Target, a prophage protein from Erwiniaceae: MSKPIYDITVQQAAERAHQAEIICRMMEDHPHHFEDCDVSVMATLLKRLTGDVAAFLIAKSTEEESRNA

Starting antibody Fv: VH: QVQLVQSGAEVRKPGASVKVSCKASGDYFRYYIYSWVRQAPGQGLEWMGSIILHHDTIAYAQKFQGRVTITADESTSTAYMELSSLRSEDTAIYYCARAPYSNLYFFSWGKGTLVTVSS VL: DIQMTQSPSTLSASIGDRVTITCRASEGSDIDVAWYQQKPGKAPKLLIYKTDTLASGAPSRFSGSGSGTDFTLTISSLQPDDFATYYCQQAYDYPVTFGGGTKLEIK

Here is the predicted structure of the unmutated complex.
């Protein structure tokens, strides 16, 4: 745990967004194949994937606001 | 423009505790890093700790480990810092500061809260 | 821990002077720094981040540079509004650390 290394690259953010979309497609395509524990694990993973993308975009937005304002 | 509104000045005796609040305006409270930085009279800036809400992580400076507690309440968009076992050398202005997640560059600062510890 | 050694601690200069303040990190490679300006009774204000990127609202006479462990803040032509205390800060690793400050005084 040296740096608060939640600073991901654009490529890593894109990868996380893609992974989240794949999980959503699986749930959309197979709505009756999931137990409660499956839904909980998928939700936890989606939370992590989408949270990382959101944090990345908000950080970039803050930097753009600083330069332009 | 985001505003970080801090609670008012406090006076305490040695051995007591103090809790300072920092309310953030604007959206996305949980995706920013909220940090506490203090400045004793005539002295420099000293980082105390940071809370990273979306990773459920808190980092404390070793000097304050065991005496400082940093928390946040997402429903009110408010970060808190509590310092216990106060000493006279804890007399300082306590700033909250906000950074984008990644690099701890403090783009926004509260106006500071003066905490005076006197016998 | 990365310690930031800032020099000079006090600097006297005249309006129009070119001013350079330095900051050295005790360790690390490819670290970046931020620079803050603080006036008496006010909170610090971000001037420079990522070593050389000018923050919004900072005058263009401020510039930052450096690499490795050595960093500088430069004011190209000192103005009356620039008399303040300046702090560097590393944003590479915990714990977050600041330089000791440089008080920039008239003359």
């Amino acid at each position: 745990m040296s740096k608060p290394i939640y600073d991901i690259t654009v490529q890593q953010a894109a990868e996380r967004a893609h992974q989240a979309e794949i999980i959503c497609r699986m749930m959309e395509d197979h709505p009756h194949h999931f137990e409660d524990c499956d839904v909980s694990v998928m939700a936890t993973l989606l939370k992590r994937l989408t949270g990382d993308v959101a944090a990345f975009l908000i950080a970039k937005s803050t930097e753009e606001e600083s330069r332009n304002a | 423009q985001v505003q970080l509104v801090q609670s008012g000045a406090e006076v305490r005796k040695p051995g007591a505790s103090v809790k300072v609040s920092c309310k953030a305006s604007g959206d996305y409270f949980r995706y920013y890093i909220y940090s506490w930085v203090r400045q004793a009279p005539g002295q420099g800036l000293e980082w105390m700790g940071s809370i990273i809400l979306h990773h459920d992580t808190i980092a404390y400076a070793q000097k304050f480990q065991g005496r400082v507690t940093i928390t946040a309440d997402e429903s009110t968009s408010t970060a808190y810092m509590e310092l216990s076992s106060l000493r006279s050398e804890d007399t300082a202005i306590y700033y909250c500061a906000r950074a984008p997640y990644s690099n701890l560059y403090f783009f926004s600062w509260g106006k500071g809260t003066l905490v005076t510890v006197s016998s | 821990d990365i310690q930031m050694t800032q020099s000079p601690s006090t600097l006297s200069a005249s309006i129009g002077d070119r001013v350079t303040i330095t900051c050295r990190a005790s360790e690390g490679s490819d670290i970046d720094v931020a620079w803050y300006q603080q006036k008496p009774g006010k909170a610090p204000k971000l001037l420079i981040y990522k070593t050389d990127t000018l923050a919004s609202g900072a005058p263009s006479r401020f510039s930052g540079s450096g690499s490795g462990t050595d960093f500088t803040l430069t004011i190209s032509s000192l103005q009356p509004d620039d008399f303040a205390t300046y702090y560097c800060q590393q944003a590479y690793d915990y714990p977050v650390t600041f330089g000791g400050g440089t008080k920039l005084e008239i003359k």

The site combines the target's N-terminal loop, around Tyr6, with a helical stretch from Lys47 to Ser66 and the tail beyond it. Antibody residues are marked HC (heavy chain) or LC (light chain) and numbered sequentially along each chain; unmarked residues are the target's. All structures and outcomes here come from computation, not from an assay.

Step 1 changes HC Ser102 to Gly, LC Tyr49 to His and LC Tyr94 to Leu. The old residues, respectively, graze Asp7 and Ala59, rest on Glu63, and brush Pro4. The design ranks level with the start, which stays the running best. HC Gly102 makes a backbone hydrogen bond with Asp7 and LC Leu94 meets Ile5, but LC His49 has no steady partner, so gains and losses may cancel.

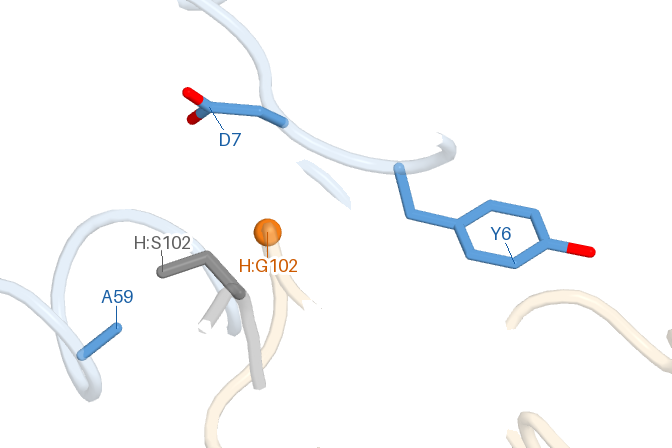
HC Ser102 to Gly near Tyr6, Asp7 and Ala59, with the old side chain gray, the new orange and target residues blue. Each close-up shows one of several predicted models, with close polar atoms joined by dashes; a bond that most other predictions lack is treated as absent in the text.

Step 2 changes HC Tyr32, HC His55 and LC Tyr49 each to Phe. The first touches Ile58 and hydrogen-bonds to Thr62, the second touches Tyr6 and hydrogen-bonds to Asp52, and the third lies on Glu63. The predicted effect is positive, making this the running best. Both hydrogen bonds go, the HC rings keep their packing, and LC Phe49 shifts to Ser66. HC Tyr101 adds contacts with Asp7, Ile8 and Phe56. Its closer fit may explain the gain, though no single change can be credited.

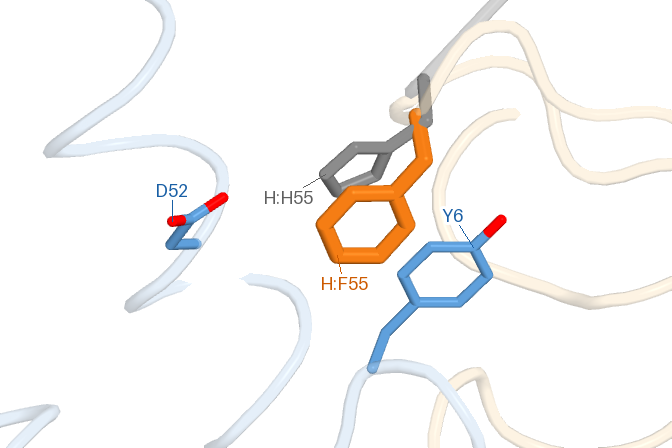
HC His55 to Phe, with Tyr6 and Asp52.

Step 3 changes HC Ser102 to Asn, LC Asp32 to Glu and LC Thr53 to Ile. The serine sits against Asp7, the aspartate has no steady contact, and the threonine touches Arg67. The design ranks better, and all three carry forward. HC Asn102 hydrogen-bonds to Asp7, LC Ile53 stays on Arg67, and LC Glu32 remains free. An amide reaching the carboxylate is a plausible cause, as is the loss of a like-charge approach between LC Lys50 and Arg67.

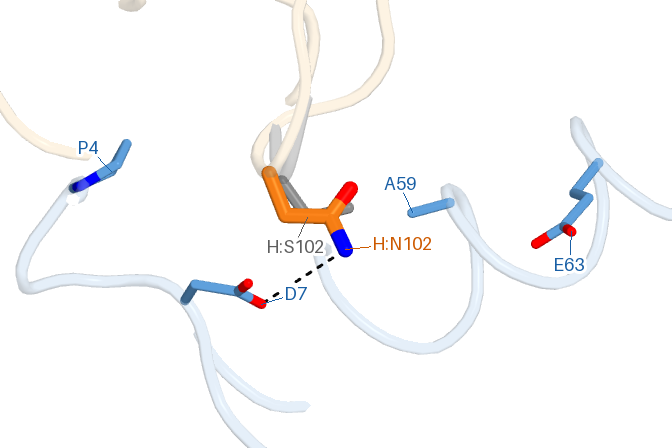
HC Ser102 to Asn, with Pro4, Asp7, Ala59 and Glu63.

Step 4 changes HC Ile33 to Pro, at a position with no steady target contact. Predicted affinity is lower. The proline makes no contact either, but HC Tyr101 and HC Asn102 both lose their hydrogen bonds to Asp7. Its constrained backbone may disturb the neighboring CDR-H3.

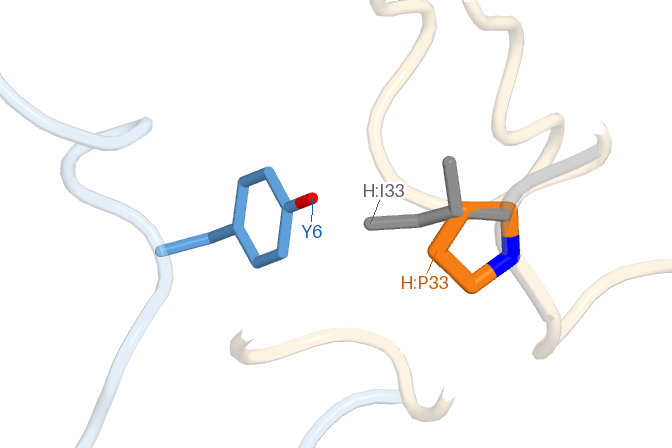
HC Ile33 to Pro, with Tyr6.

Step 5 changes HC Tyr31 to Val. The tyrosine lies across Gly51, Ala54, Ala55 and Ile58. The result is a large predicted loss, and the complex can no longer be modelled reliably. Glycine and alanines leave a shallow patch on the helix, which a broad ring can cover and a short valine probably cannot.

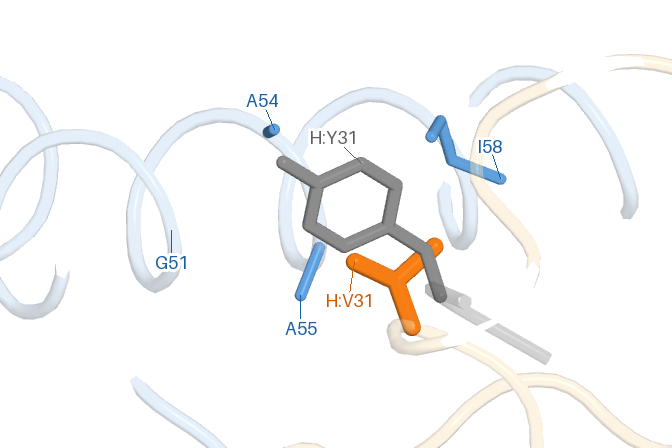
HC Tyr31 to Val, with Gly51, Ala54, Ala55 and Ile58.

Step 6 changes HC Tyr31 to Phe, HC Tyr101 to Arg and LC Leu54 to Asn. HC Tyr31 covers that patch. HC Tyr101 touches Tyr6, Asp7, Ala55, Phe56 and Ala59, hydrogen-bonding to Asp7 and the Ile8 backbone. LC Leu54 rests on Asn68 and shares a backbone hydrogen bond with it. This design ranks far worse. HC Phe31 keeps its contacts and LC Asn54 keeps only the backbone bond, while HC Arg101 reaches just Ala55. Losing the ring that bridges loop and helix is the likeliest cause.

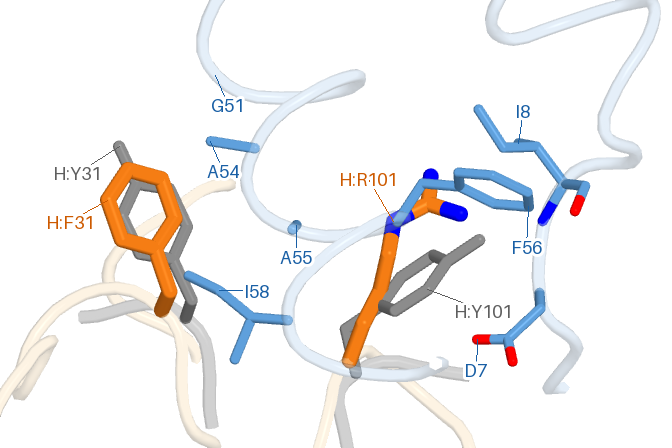
HC Tyr101 to Arg and HC Tyr31 to Phe, with Asp7, Ile8, Ala55, Phe56 and Ile58 among the residues drawn.

Step 7 changes HC Phe55 to Tyr, where the ring lies against Tyr6. The predicted effect is neutral, so the phenylalanine stays. The new hydroxyl bonds to Asp52, while HC Tyr101 loses its bond to Asp7, perhaps an even trade.

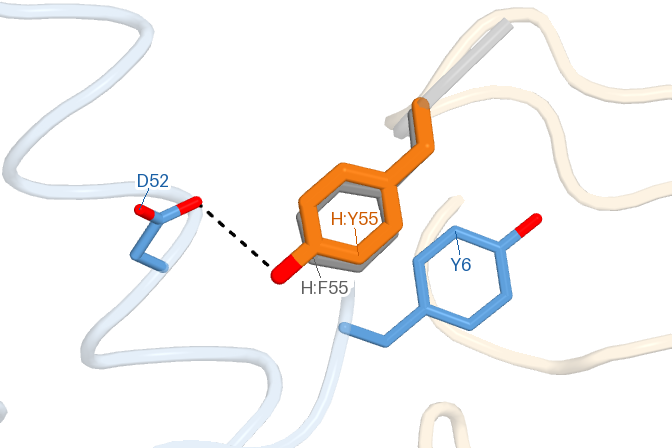
HC Phe55 to Tyr, with Tyr6 and Asp52.

Step 8 changes HC Tyr31 to Phe, HC Tyr101 to Thr and LC Leu54 to Phe. The old residues hold the helix patch, the junction of loop and helix, and Asn68, respectively. A predicted loss follows. Both phenylalanines preserve the earlier contacts, but HC Thr101 only skims the target. Suspicion again falls on HC position 101, where threonine seems too short.

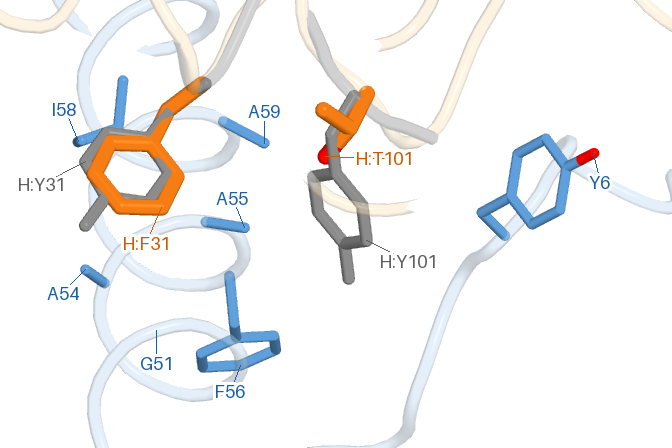
HC Tyr101 to Thr and HC Tyr31 to Phe, with Tyr6, Ala55, Phe56, Ile58 and Ala59 among the residues drawn.

Step 9 changes HC Tyr28 to Arg, HC Tyr101 to Phe and LC Tyr92 to Phe. The first tyrosine leans on Ile58, the second bridges loop and helix, and the third grazes Lys3 and Pro4. The predicted effect is strongly negative. No dependable binding pose emerges, so new contacts are unknown. The missing hydroxyl at HC position 101 or a charge beside Ile58 could be responsible.

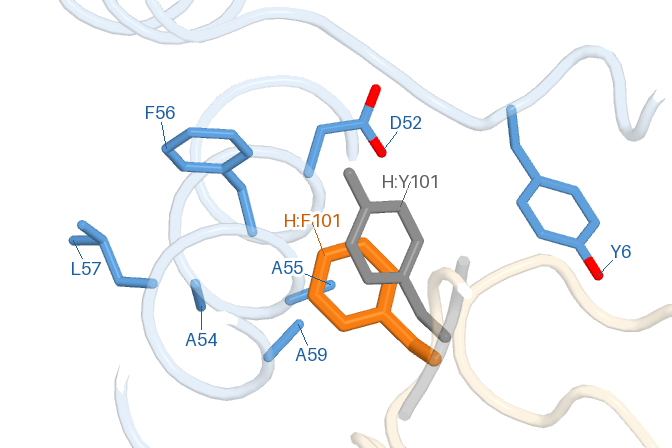
HC Tyr101 to Phe, laid onto the earlier design's pose, with Tyr6, Asp52, Ala55, Phe56 and Ala59 among the residues drawn.

Step 10 changes HC Phe32 to Tyr, restoring the original residue against Ile58. The ranking hardly moves, and the running best stands. The ring still meets Ile58 and the Thr62 hydrogen bond does not return, suggesting that the hydroxyl matters little.

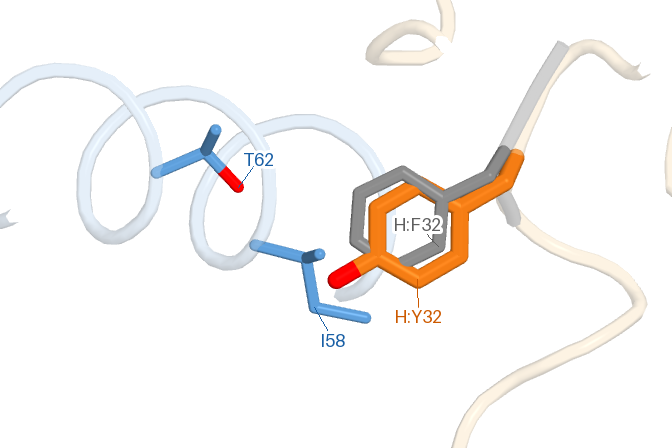
HC Phe32 to Tyr, with Ile58 and Thr62.

Step 11 changes LC Tyr94 to Glu. The tyrosine only brushes Met1. Predicted affinity is higher, and this becomes the running best. The glutamate has no steady partner, so its own contacts do not explain the gain. Elsewhere, HC Phe55 reaches Ala55 and the HC Tyr101 backbone bonds to Tyr6, which may reflect better seating of the target's loop.

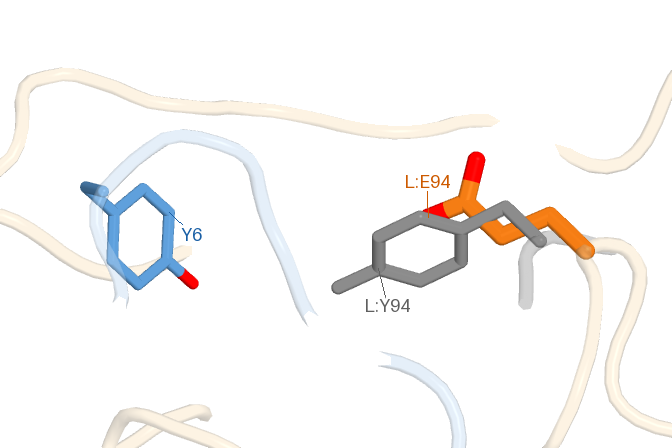
LC Tyr94 to Glu, with Tyr6.

Step 12 changes HC Phe107 to Ile, replacing a ring that rests on Thr62 and Ser66. There is no clear predicted gain or loss, and the change is not kept. Isoleucine scarcely reaches either residue, so this packing probably contributes little.

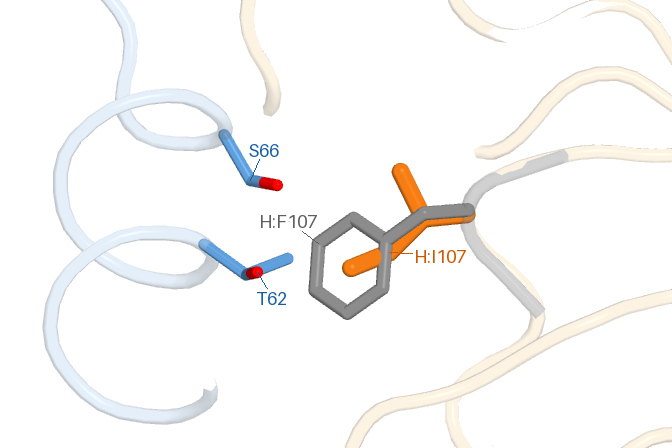
HC Phe107 to Ile, with Thr62 and Ser66.

Step 13 changes HC Tyr28 to Phe, at its contact with Ile58. The design ranks about the same, and the tyrosine stays. Phenylalanine keeps the contact, which appears to need no hydroxyl.

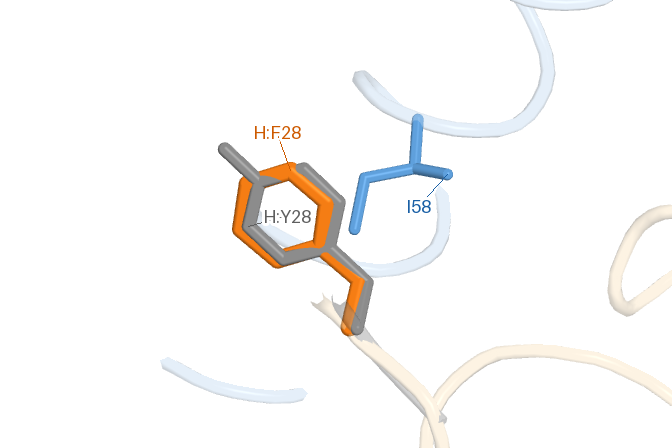
HC Tyr28 to Phe, with Ile58.

Step 14 changes HC Asn102 to Ser, HC Tyr105 to Glu and LC Leu54 to Val. The asparagine bonds to Asp7, the tyrosine has no steady contact, and the leucine holds Asn68. The variant ranks worse. HC Ser102 touches Asp7 without the hydrogen bond, HC Glu105 finds no partner, and LC Val54 loses Asn68. Either lost interaction could account for the drop.

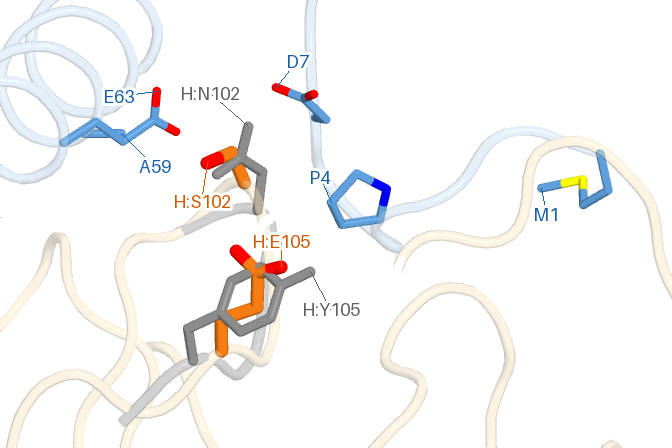
HC Asn102 to Ser and HC Tyr105 to Glu, with Met1, Pro4, Asp7, Ala59 and Glu63.

Step 15 changes HC Phe55 to Tyr, HC Pro100 to Leu and LC Tyr92 to Lys. These residues touch, respectively, Tyr6 and Ala55, Ala59 and Thr62, and Met1. Predicted affinity is much lower. HC Tyr55 trades Ala55 for Asp52, HC Leu100 extends to Glu63, LC Lys92 loses Met1, and HC Arg30 nears the like-charged Lys47. Since HC Tyr55 alone is neutral in step 7, the other two are likelier causes; the proline may hold CDR-H3 in shape.

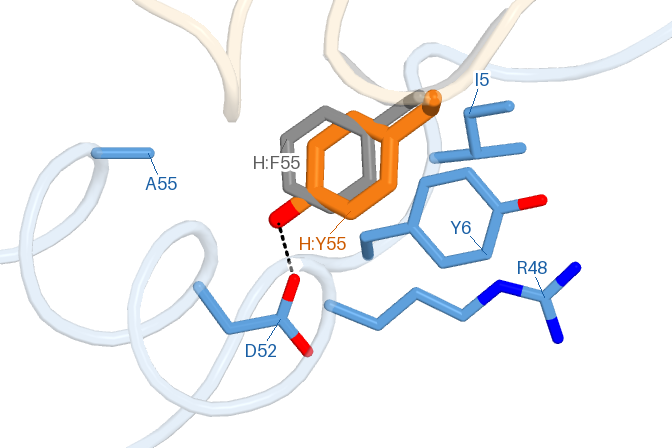
HC Phe55 to Tyr, with Ile5, Tyr6, Arg48, Asp52 and Ala55.

The overall best comes from step 11 and ranks far better than the start, with a confidently predicted interface. It carries HC Phe32, HC Phe55, HC Asn102, LC Glu32, LC Phe49, LC Ile53 and LC Glu94.

Final design: VH: QVQLVQSGAEVRKPGASVKVSCKASGDYFRYFIYSWVRQAPGQGLEWMGSIILHFDTIAYAQKFQGRVTITADESTSTAYMELSSLRSEDTAIYYCARAPYNNLYFFSWGKGTLVTVSS VL: DIQMTQSPSTLSASIGDRVTITCRASEGSDIEVAWYQQKPGKAPKLLIFKTDILASGAPSRFSGSGSGTDFTLTISSLQPDDFATYYCQQAYDEPVTFGGGTKLEIK

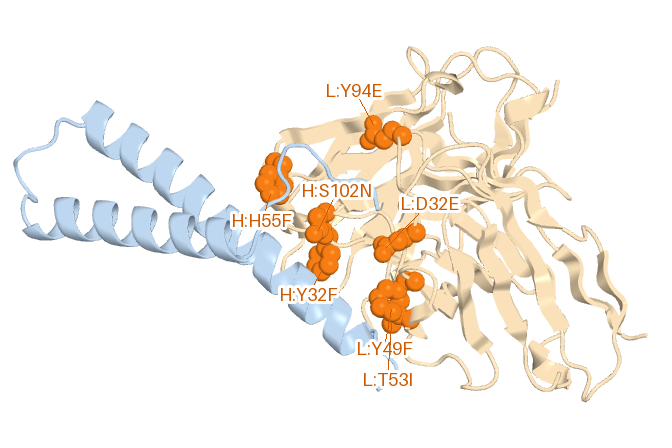
The final complex, target pale blue and binder pale orange, with side chains that differ from the start as orange spheres.

For this target, the predictions favor aromatic rings at two main places: HC Tyr31 over the Gly51 to Ile58 patch, and HC Tyr101 between loop and helix, bonding to Asp7 and Ile8. Every variant replacing the latter ranks worse, though each has other changes too. Around them, the favored design puts an amide at HC position 102 for Asp7, HC Pro100 against the helix, and nonpolar LC residues 49, 53 and 54 along Ser66 to Asn68. Glutamate is preferred to tyrosine at LC position 94. Phe and Tyr serve about equally at HC positions 28 and 32, against Ile58, and at HC position 55, against Tyr6. The predictions argue against a small side chain at HC position 31 and proline at HC position 33, and, less certainly, against replacing HC Pro100 or putting lysine at LC position 92.